Mutating a nanobody against PurS

The surface covered by this nanobody consists of a strand, a neighboring helix and a short loop, with many acidic side chains and some basic ones. It belongs to PurS, a subunit of phosphoribosylformylglycinamidine synthase from Methanocalculus. All structures and binding outcomes here come from computer prediction, not measurement.

Target sequence: MKFDLIITISLKEGMLNPEAGAIQRAIAHLGYTTDQVKTSDQFRITLDAEDKEKAEDIGRDICERLLANPVIHRYDIEVL

Starting nanobody sequence: QVQLVESGGGLVQAGDSLTLSCAASGRTDSIYQYGWFRQHPGKEREFVASIGVTTGRTYYADSVKGRFTISRDDVKNMVYLQMNSLKPEDTAVYYCAAFKRSYSEPTASDVAYWGQGTQVTVSS

Numbering runs sequentially along each chain and follows no antibody scheme. Each trial mutates the template, meaning the best binder so far.

How does the starting nanobody respond to Ser104Arg and Ser109Asn?

Result: It is predicted to bind far worse, and no reliable pose emerges. In the template, Ser104 of CDR3 lies against target Tyr75 and hydrogen bonds to its backbone, while Ser109 only grazes target Glu13. Arginine may be too bulky so near the strand, though neither mutation is tested alone.

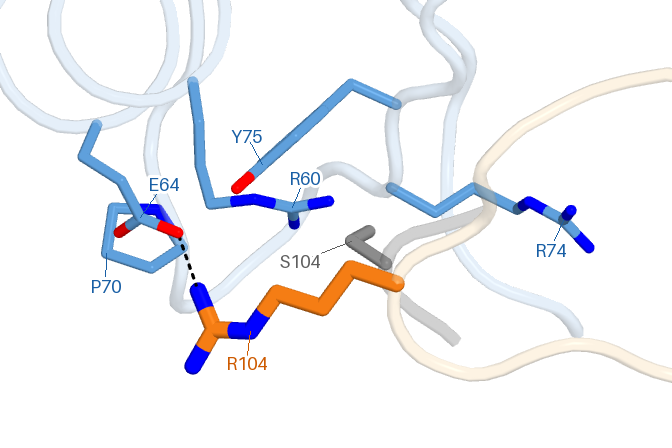
Ser104Arg, with the old side chain gray, the new one orange, and target residues including Arg74 and Tyr75 blue. In every panel, a dashed line is a polar contact in that particular model; the description keeps to bonds found in a majority of the models.

What happens with Ser102Met and Pro106Asp, both in CDR3?

Result: The pair is computed to be strongly unfavorable, leaving the binder's placement uncertain. Ser102 hydrogen bonds to target Glu56 and pairs backbones with target Ile77, and Pro106 brushes target Arg74. Methionine has no hydroxyl, and removing proline may loosen the loop.

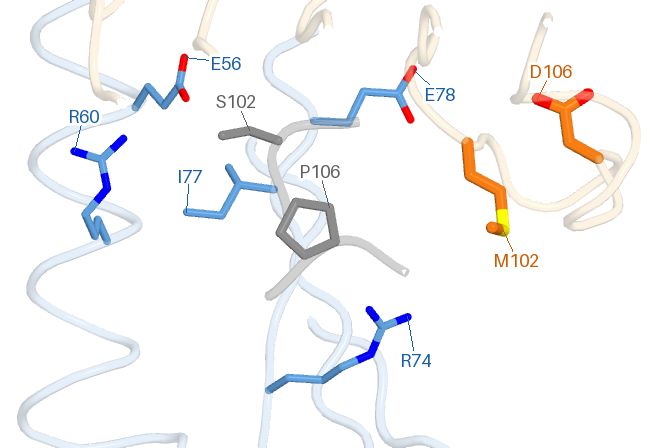
Ser102Met and Pro106Asp overlaid on the template's pose, near target Glu56, Arg74 and Ile77.

What is the effect of Tyr32Asn in CDR1 with Arg101Tyr in CDR3?

Result: The variant is predicted to bind worse. Tyr32 rests on target Glu78 and hydrogen bonds to the backbone of target Val79, whereas asparagine finds no lasting partner. Tyr101 lies against target Asp76 and Glu78 but cannot form arginine's salt bridges to them. Binder Thr54 also loses its hydrogen bond to target Glu56.

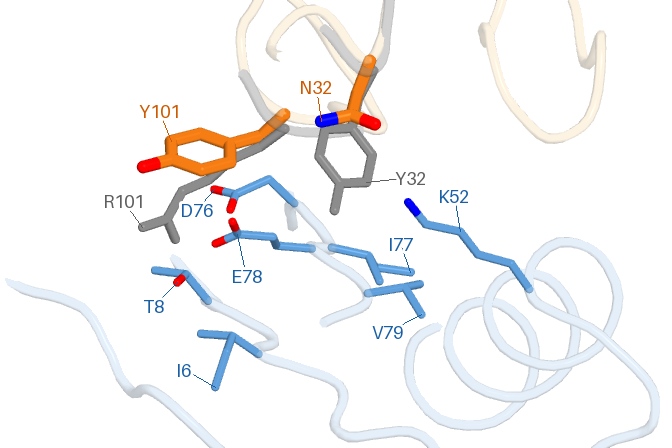
Arg101Tyr and Tyr32Asn beside target Asp76, Glu78 and Val79.

How do Thr54Lys and Arg57Tyr fare in CDR2?

Result: This design is predicted to bind better and becomes the template. Position 54 trades a hydrogen bond to target Glu56 for packing against target Glu53. Tyr57 lies on target Arg60 as arginine does, but without bringing two positive charges together. Relief of that repulsion is a plausible cause, although the lysine may contribute.

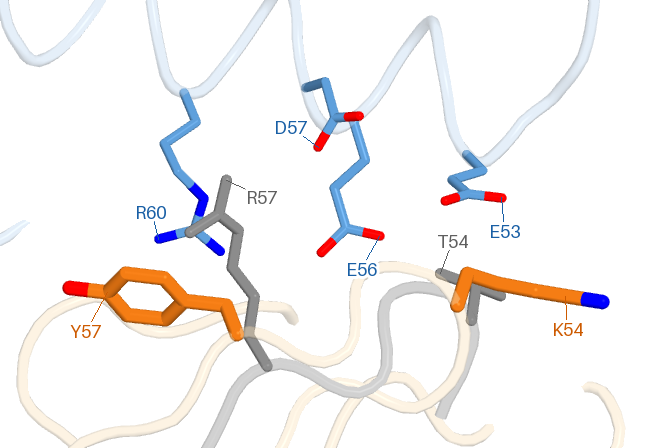
Arg57Tyr and Thr54Lys with target Glu53, Glu56 and Arg60.

What follows from Ser104Phe and Asp110Glu in CDR3?

Result: Predicted binding is far worse, with no dependable pose. A phenyl ring may disrupt the close backbone pairing of position 104 with target Tyr75, and the longer glutamate could disturb the salt bridge from Asp110 to target Arg74.

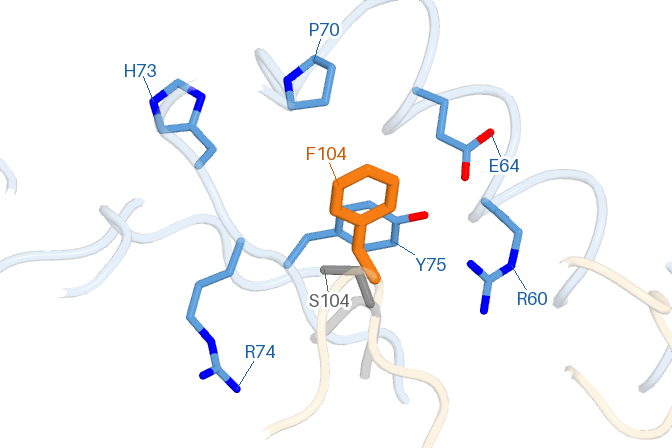
Ser104Phe among target Pro70, His73, Arg74 and Tyr75.

How do Tyr32Leu and Ser102Leu compare with the template?

Result: They are computed to be unfavorable. Leu32 makes only glancing contacts and loses the hydrogen bond to target Val79. Leu102 keeps the backbone pairing with target Ile77 and still presses on target Glu56, but lacks serine's hydrogen bonds to target Glu56 and Arg60. The missing hydroxyls may explain the decline.

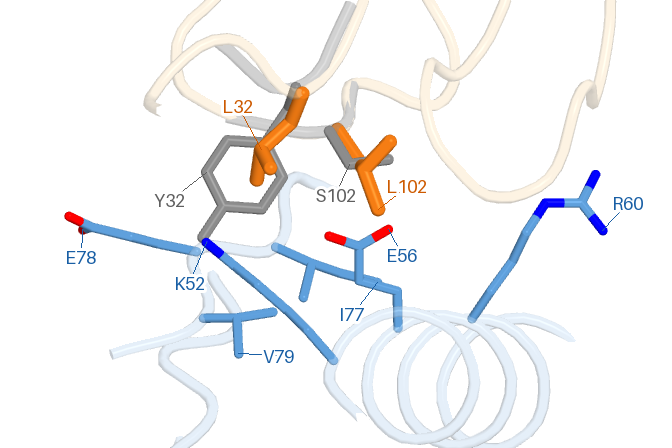
Ser102Leu and Tyr32Leu near target Glu56, Arg60, Ile77 and Val79.

What do Lys54Leu and Ser102Thr do together?

Result: The combination is computed to be favorable, and both mutations enter the template. Where lysine leans on target Glu53, Leu54 settles against target Lys52, Glu56 and Val79, presumably suiting their nonpolar portions. Thr102 keeps the bonds to target Glu56 and Ile77, though not to target Arg60. Binder Thr55 also gains contact with target Glu53 and a hydrogen bond to target Glu56.

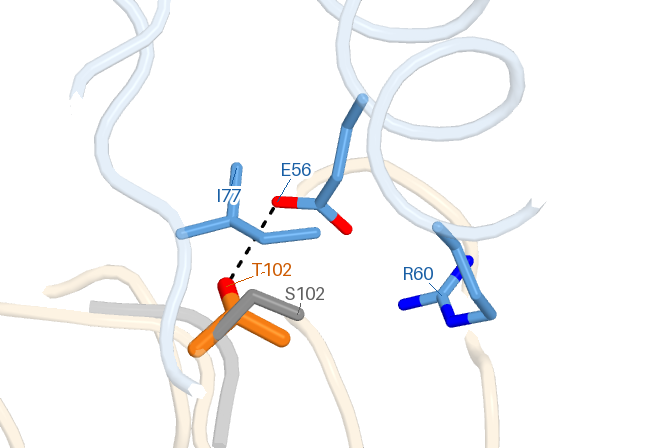
Ser102Thr with target Glu56, Arg60 and Ile77.

What comes of Tyr32Glu, Thr102Lys and Ser104Val?

Result: The variant is predicted to bind far worse and cannot be placed reliably. All three template residues hydrogen bond to the target strand, at Val79, Ile77 and Tyr75 respectively. Glutamate may be repelled by target Glu78, and lysine or branched valine may distort the backbone pairing.

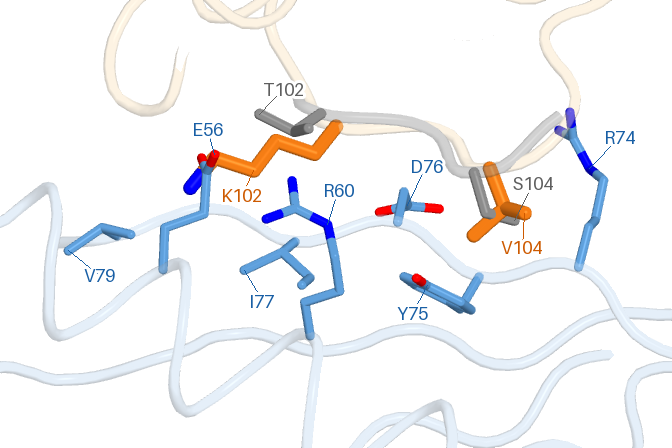
Thr102Lys and Ser104Val overlaid on the template's pose, near target Glu56, Tyr75 and Ile77.

How does the template respond to Tyr57Phe, Ser104Asp and Thr107Leu?

Result: The set is computed to be unfavorable. Phe57 retains little of tyrosine's contact with target Arg60, and binder Glu105 stops packing against target Lys12. Asp104 preserves the bonds to target Tyr75, Leu107 stays on target Glu13, and both add contact with target Arg74. These gains apparently do not offset the losses.

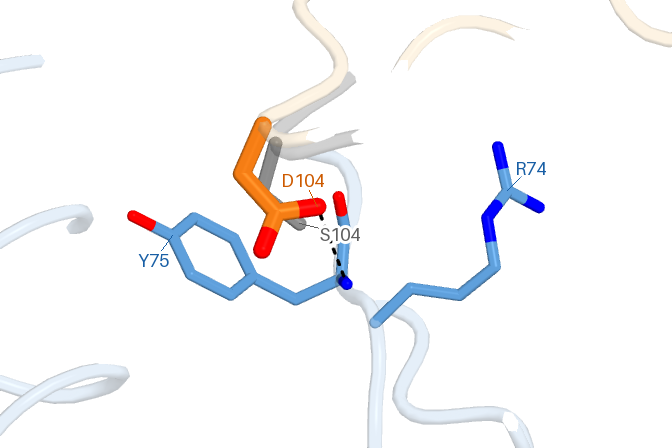
Ser104Asp beside target Arg74 and Tyr75.

What happens when Tyr32Lys is paired with Glu105Ser in CDR3?

Result: This pair is predicted to bind far worse. Lys32 gives up tyrosine's hold on target Glu78 and Val79. Ser105 keeps a backbone hydrogen bond to target Arg74 but loses the salt bridge and packing with target Lys12. Despite some new packing elsewhere, binder Thr102 separates from target Glu56, and binder Thr107 from target Glu13.

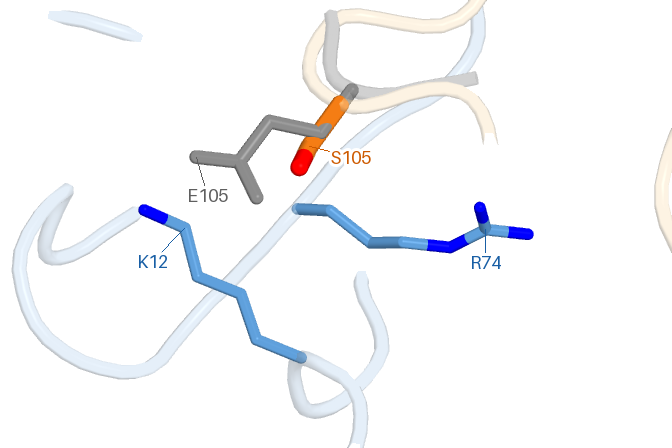
Glu105Ser with target Lys12 and Arg74.

What is the outcome of Tyr32His, Thr102Tyr and Tyr103Leu?

Result: Together they are computed to be unfavorable. His32 still bonds to target Val79 but lacks tyrosine's packing. Tyr102 reaches target Arg60 and Tyr75, yet both it and binder Thr55 lose their hydrogen bonds to target Glu56. Leu103 takes tyrosine's place on target Asp76, so the other two positions seem likelier causes.

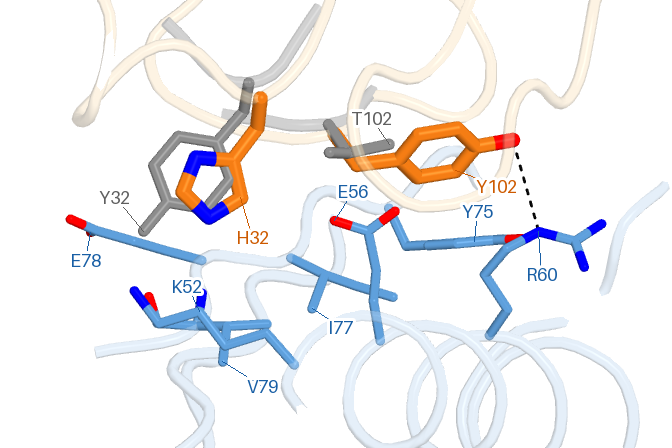
Thr102Tyr and Tyr32His near target Glu56, Arg60, Tyr75 and Val79.

How do Tyr32Trp, Leu54Lys and Tyr103Asp fare?

Result: Binding is predicted to be far worse, and no trustworthy pose appears. Tryptophan may not fit tyrosine's site at target Glu78 and Val79, and lysine may forfeit leucine's packing nearby. Aspartate would bring a negative charge up to target Asp76. The trial cannot separate these possibilities.

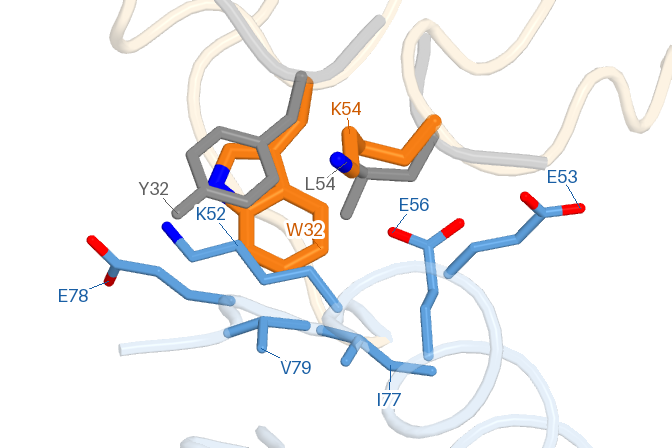
Tyr32Trp and Leu54Lys overlaid on the template's pose, near target Lys52, Glu56, Glu78 and Val79.

What is the effect of Tyr103Ile with Glu105Ser?

Result: The variant is predicted to bind about equally well, so the template stays. Ile103 covers target Asp76 as tyrosine does, and Ser105 touches target Lys12 without the salt bridge. Binder Leu54 slips off target Glu56, but binder Tyr59 gains hydrogen bonds to target Arg60 and Tyr75, which may balance the losses.

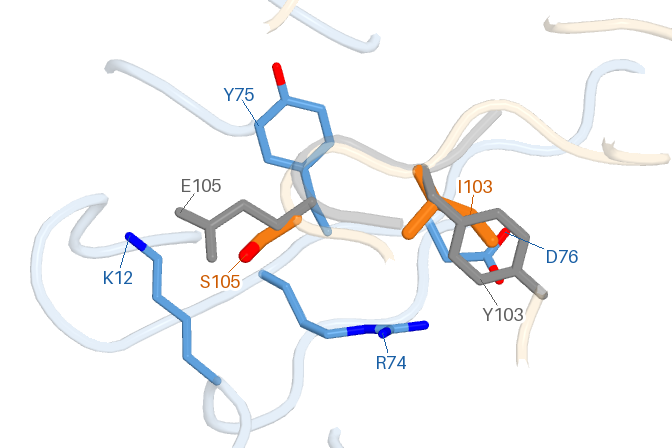
Glu105Ser and Tyr103Ile with target Lys12, Arg74 and Asp76.

What follows from Tyr32Lys with Ser109Glu?

Result: The pair is computed to be unfavorable. Position 109, previously without a steady partner, forms a salt bridge with target Lys38. However, Lys32 again leaves target Glu78 and Val79, and binder Thr102 again loses target Glu56. The recurrence suggests that Tyr32 helps to seat CDR3.

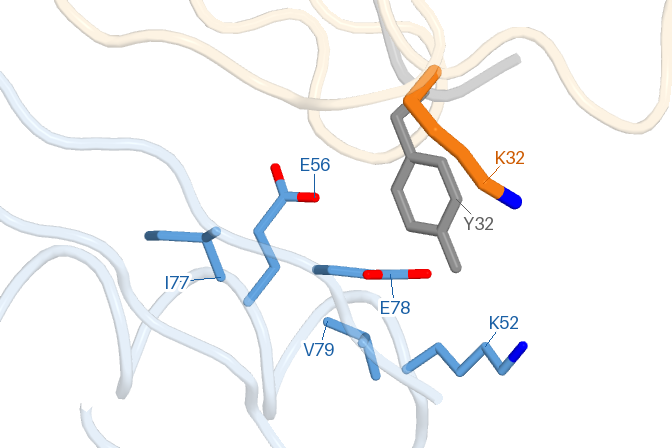
Tyr32Lys near target Lys52, Glu78 and Val79.

How do Arg101His and Glu105Ser compare with the template?

Result: This design is predicted to bind worse. His101 hydrogen bonds to target Asp76 and lies against it and target Glu78, while Ser105 retains only its backbone bond to target Arg74. Both positions lose their salt bridges, apparently without enough in return.

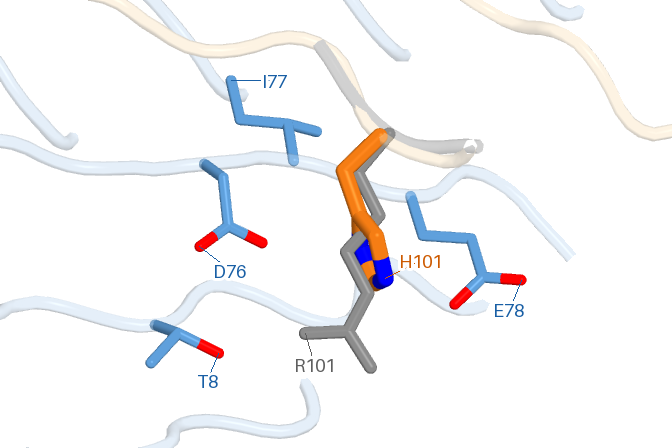
Arg101His beside target Thr8, Asp76 and Glu78.

What happens with Arg101His and Tyr103Ile?

Result: The change is computed to be roughly neutral and is not kept. Histidine replaces the salt bridges to target Asp76 and Glu78 with hydrogen bonds, and Ile103 maintains the packing on target Asp76. Binder Tyr32 gains a hydrogen bond to target Lys52, while binder Thr55 loses contact with target Glu53.

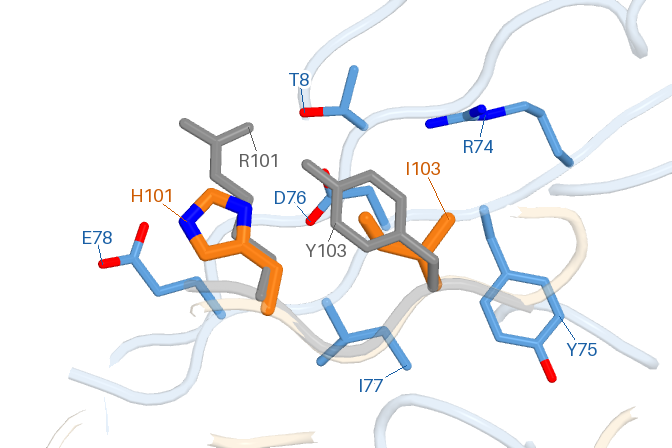
Arg101His and Tyr103Ile with target Arg74, Asp76 and Glu78.

What comes of Arg101His, Tyr103Ile and Glu105Ser?

Result: The variant is predicted to bind better and becomes the template. Although their salt bridges are gone, His101 still packs against target Asp76 and now Glu78, bonding to the former, and Ser105 stays on target Lys12. Ile103 holds tyrosine's contact with target Asp76. Hydrogen bonds from binder Tyr32 to target Lys52, and from binder Tyr59 to target Arg60 and Tyr75, now occur together and may outweigh some lost CDR2 packing. No pair of these mutations improves the prediction, so the gain appears to need all three.

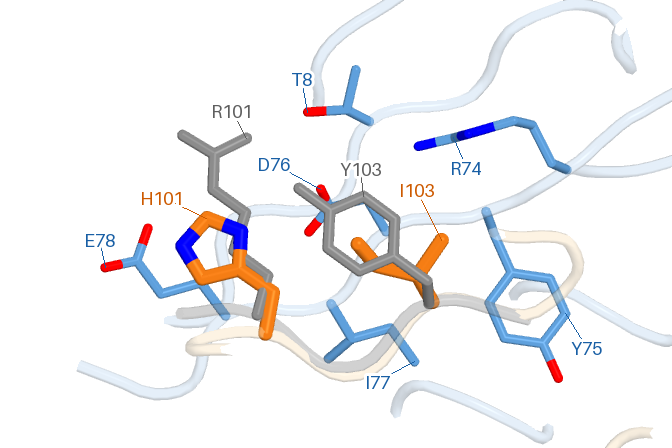
Arg101His and Tyr103Ile near target Tyr75, Asp76 and Glu78.

How does the template respond to Tyr32Phe and Thr55Gln?

Result: The pair is computed to be strongly unfavorable, and the binder shifts position. Tyr32 hydrogen bonds to target Lys52 and Val79, but Phe32 lands on target Arg60, Asp61 and Glu64. Thr55 bonds to target Glu56, whereas Gln55 merely skims target Glu64 and Pro70. Either lost hydroxyl may help to anchor the original pose.

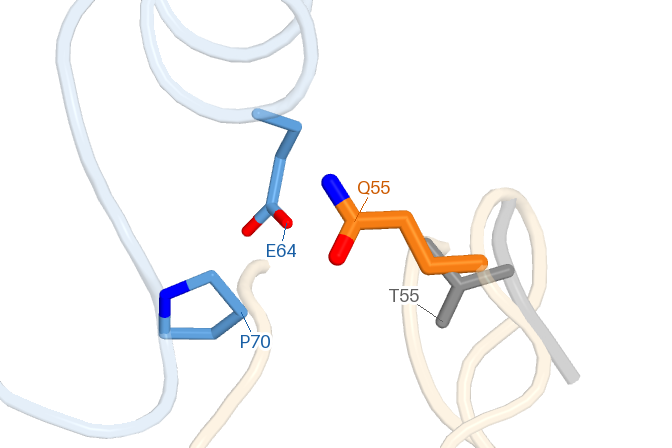
Thr55Gln near target Glu64 and Pro70, with the template overlaid on the variant's pose.

The best design overall carries Thr54Leu, Arg57Tyr, Arg101His, Ser102Thr, Tyr103Ile and Glu105Ser, and is predicted to bind far better than the starting nanobody.

Final sequence: QVQLVESGGGLVQAGDSLTLSCAASGRTDSIYQYGWFRQHPGKEREFVASIGVLTGYTYYADSVKGRFTISRDDVKNMVYLQMNSLKPEDTAVYYCAAFKHTISSPTASDVAYWGQGTQVTVSS

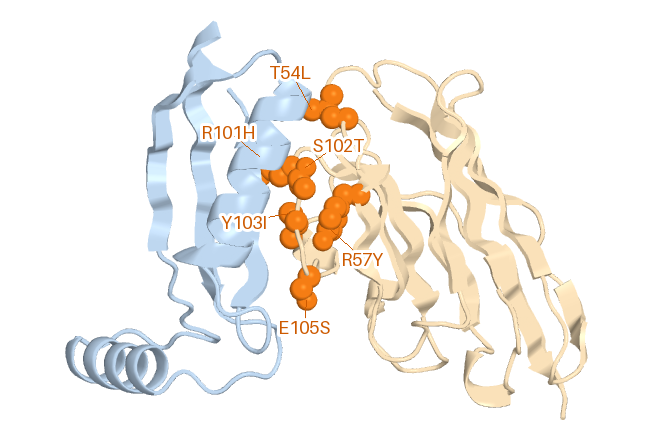
The whole final complex, with the target pale blue, the binder pale orange, and side chains that differ from the start as orange spheres.

Against this target, the predictions favor a CDR3 that runs along the strand, pairing binder positions 102 and 104 with the backbones of target Ile77 and Tyr75. Small hydroxyl side chains appear to suit both, with Thr102 also reaching target Glu56. Binder His101, Ile103 and Ser105 are favored as a set, even at the cost of salt bridges, while binder Asp110 keeps its bridge to target Arg74.

Around that core, the predictions favor tyrosine at binder position 32, bonding to target Lys52 and Val79. Facing the helix, they favor a nonpolar Leu54, a hydrogen-bonding Thr55, and Tyr57 and Tyr59 in the binder, with both tyrosines meeting target Arg60 and Tyr57 also bonding to target Glu64.

They disfavor designs that replace binder Tyr32 or Ser104 or put a large side chain at position 102, and they suggest avoiding like charges opposite target Arg60, Asp76 and Glu78. Because every trial combines mutations, these preferences for single positions remain inferences.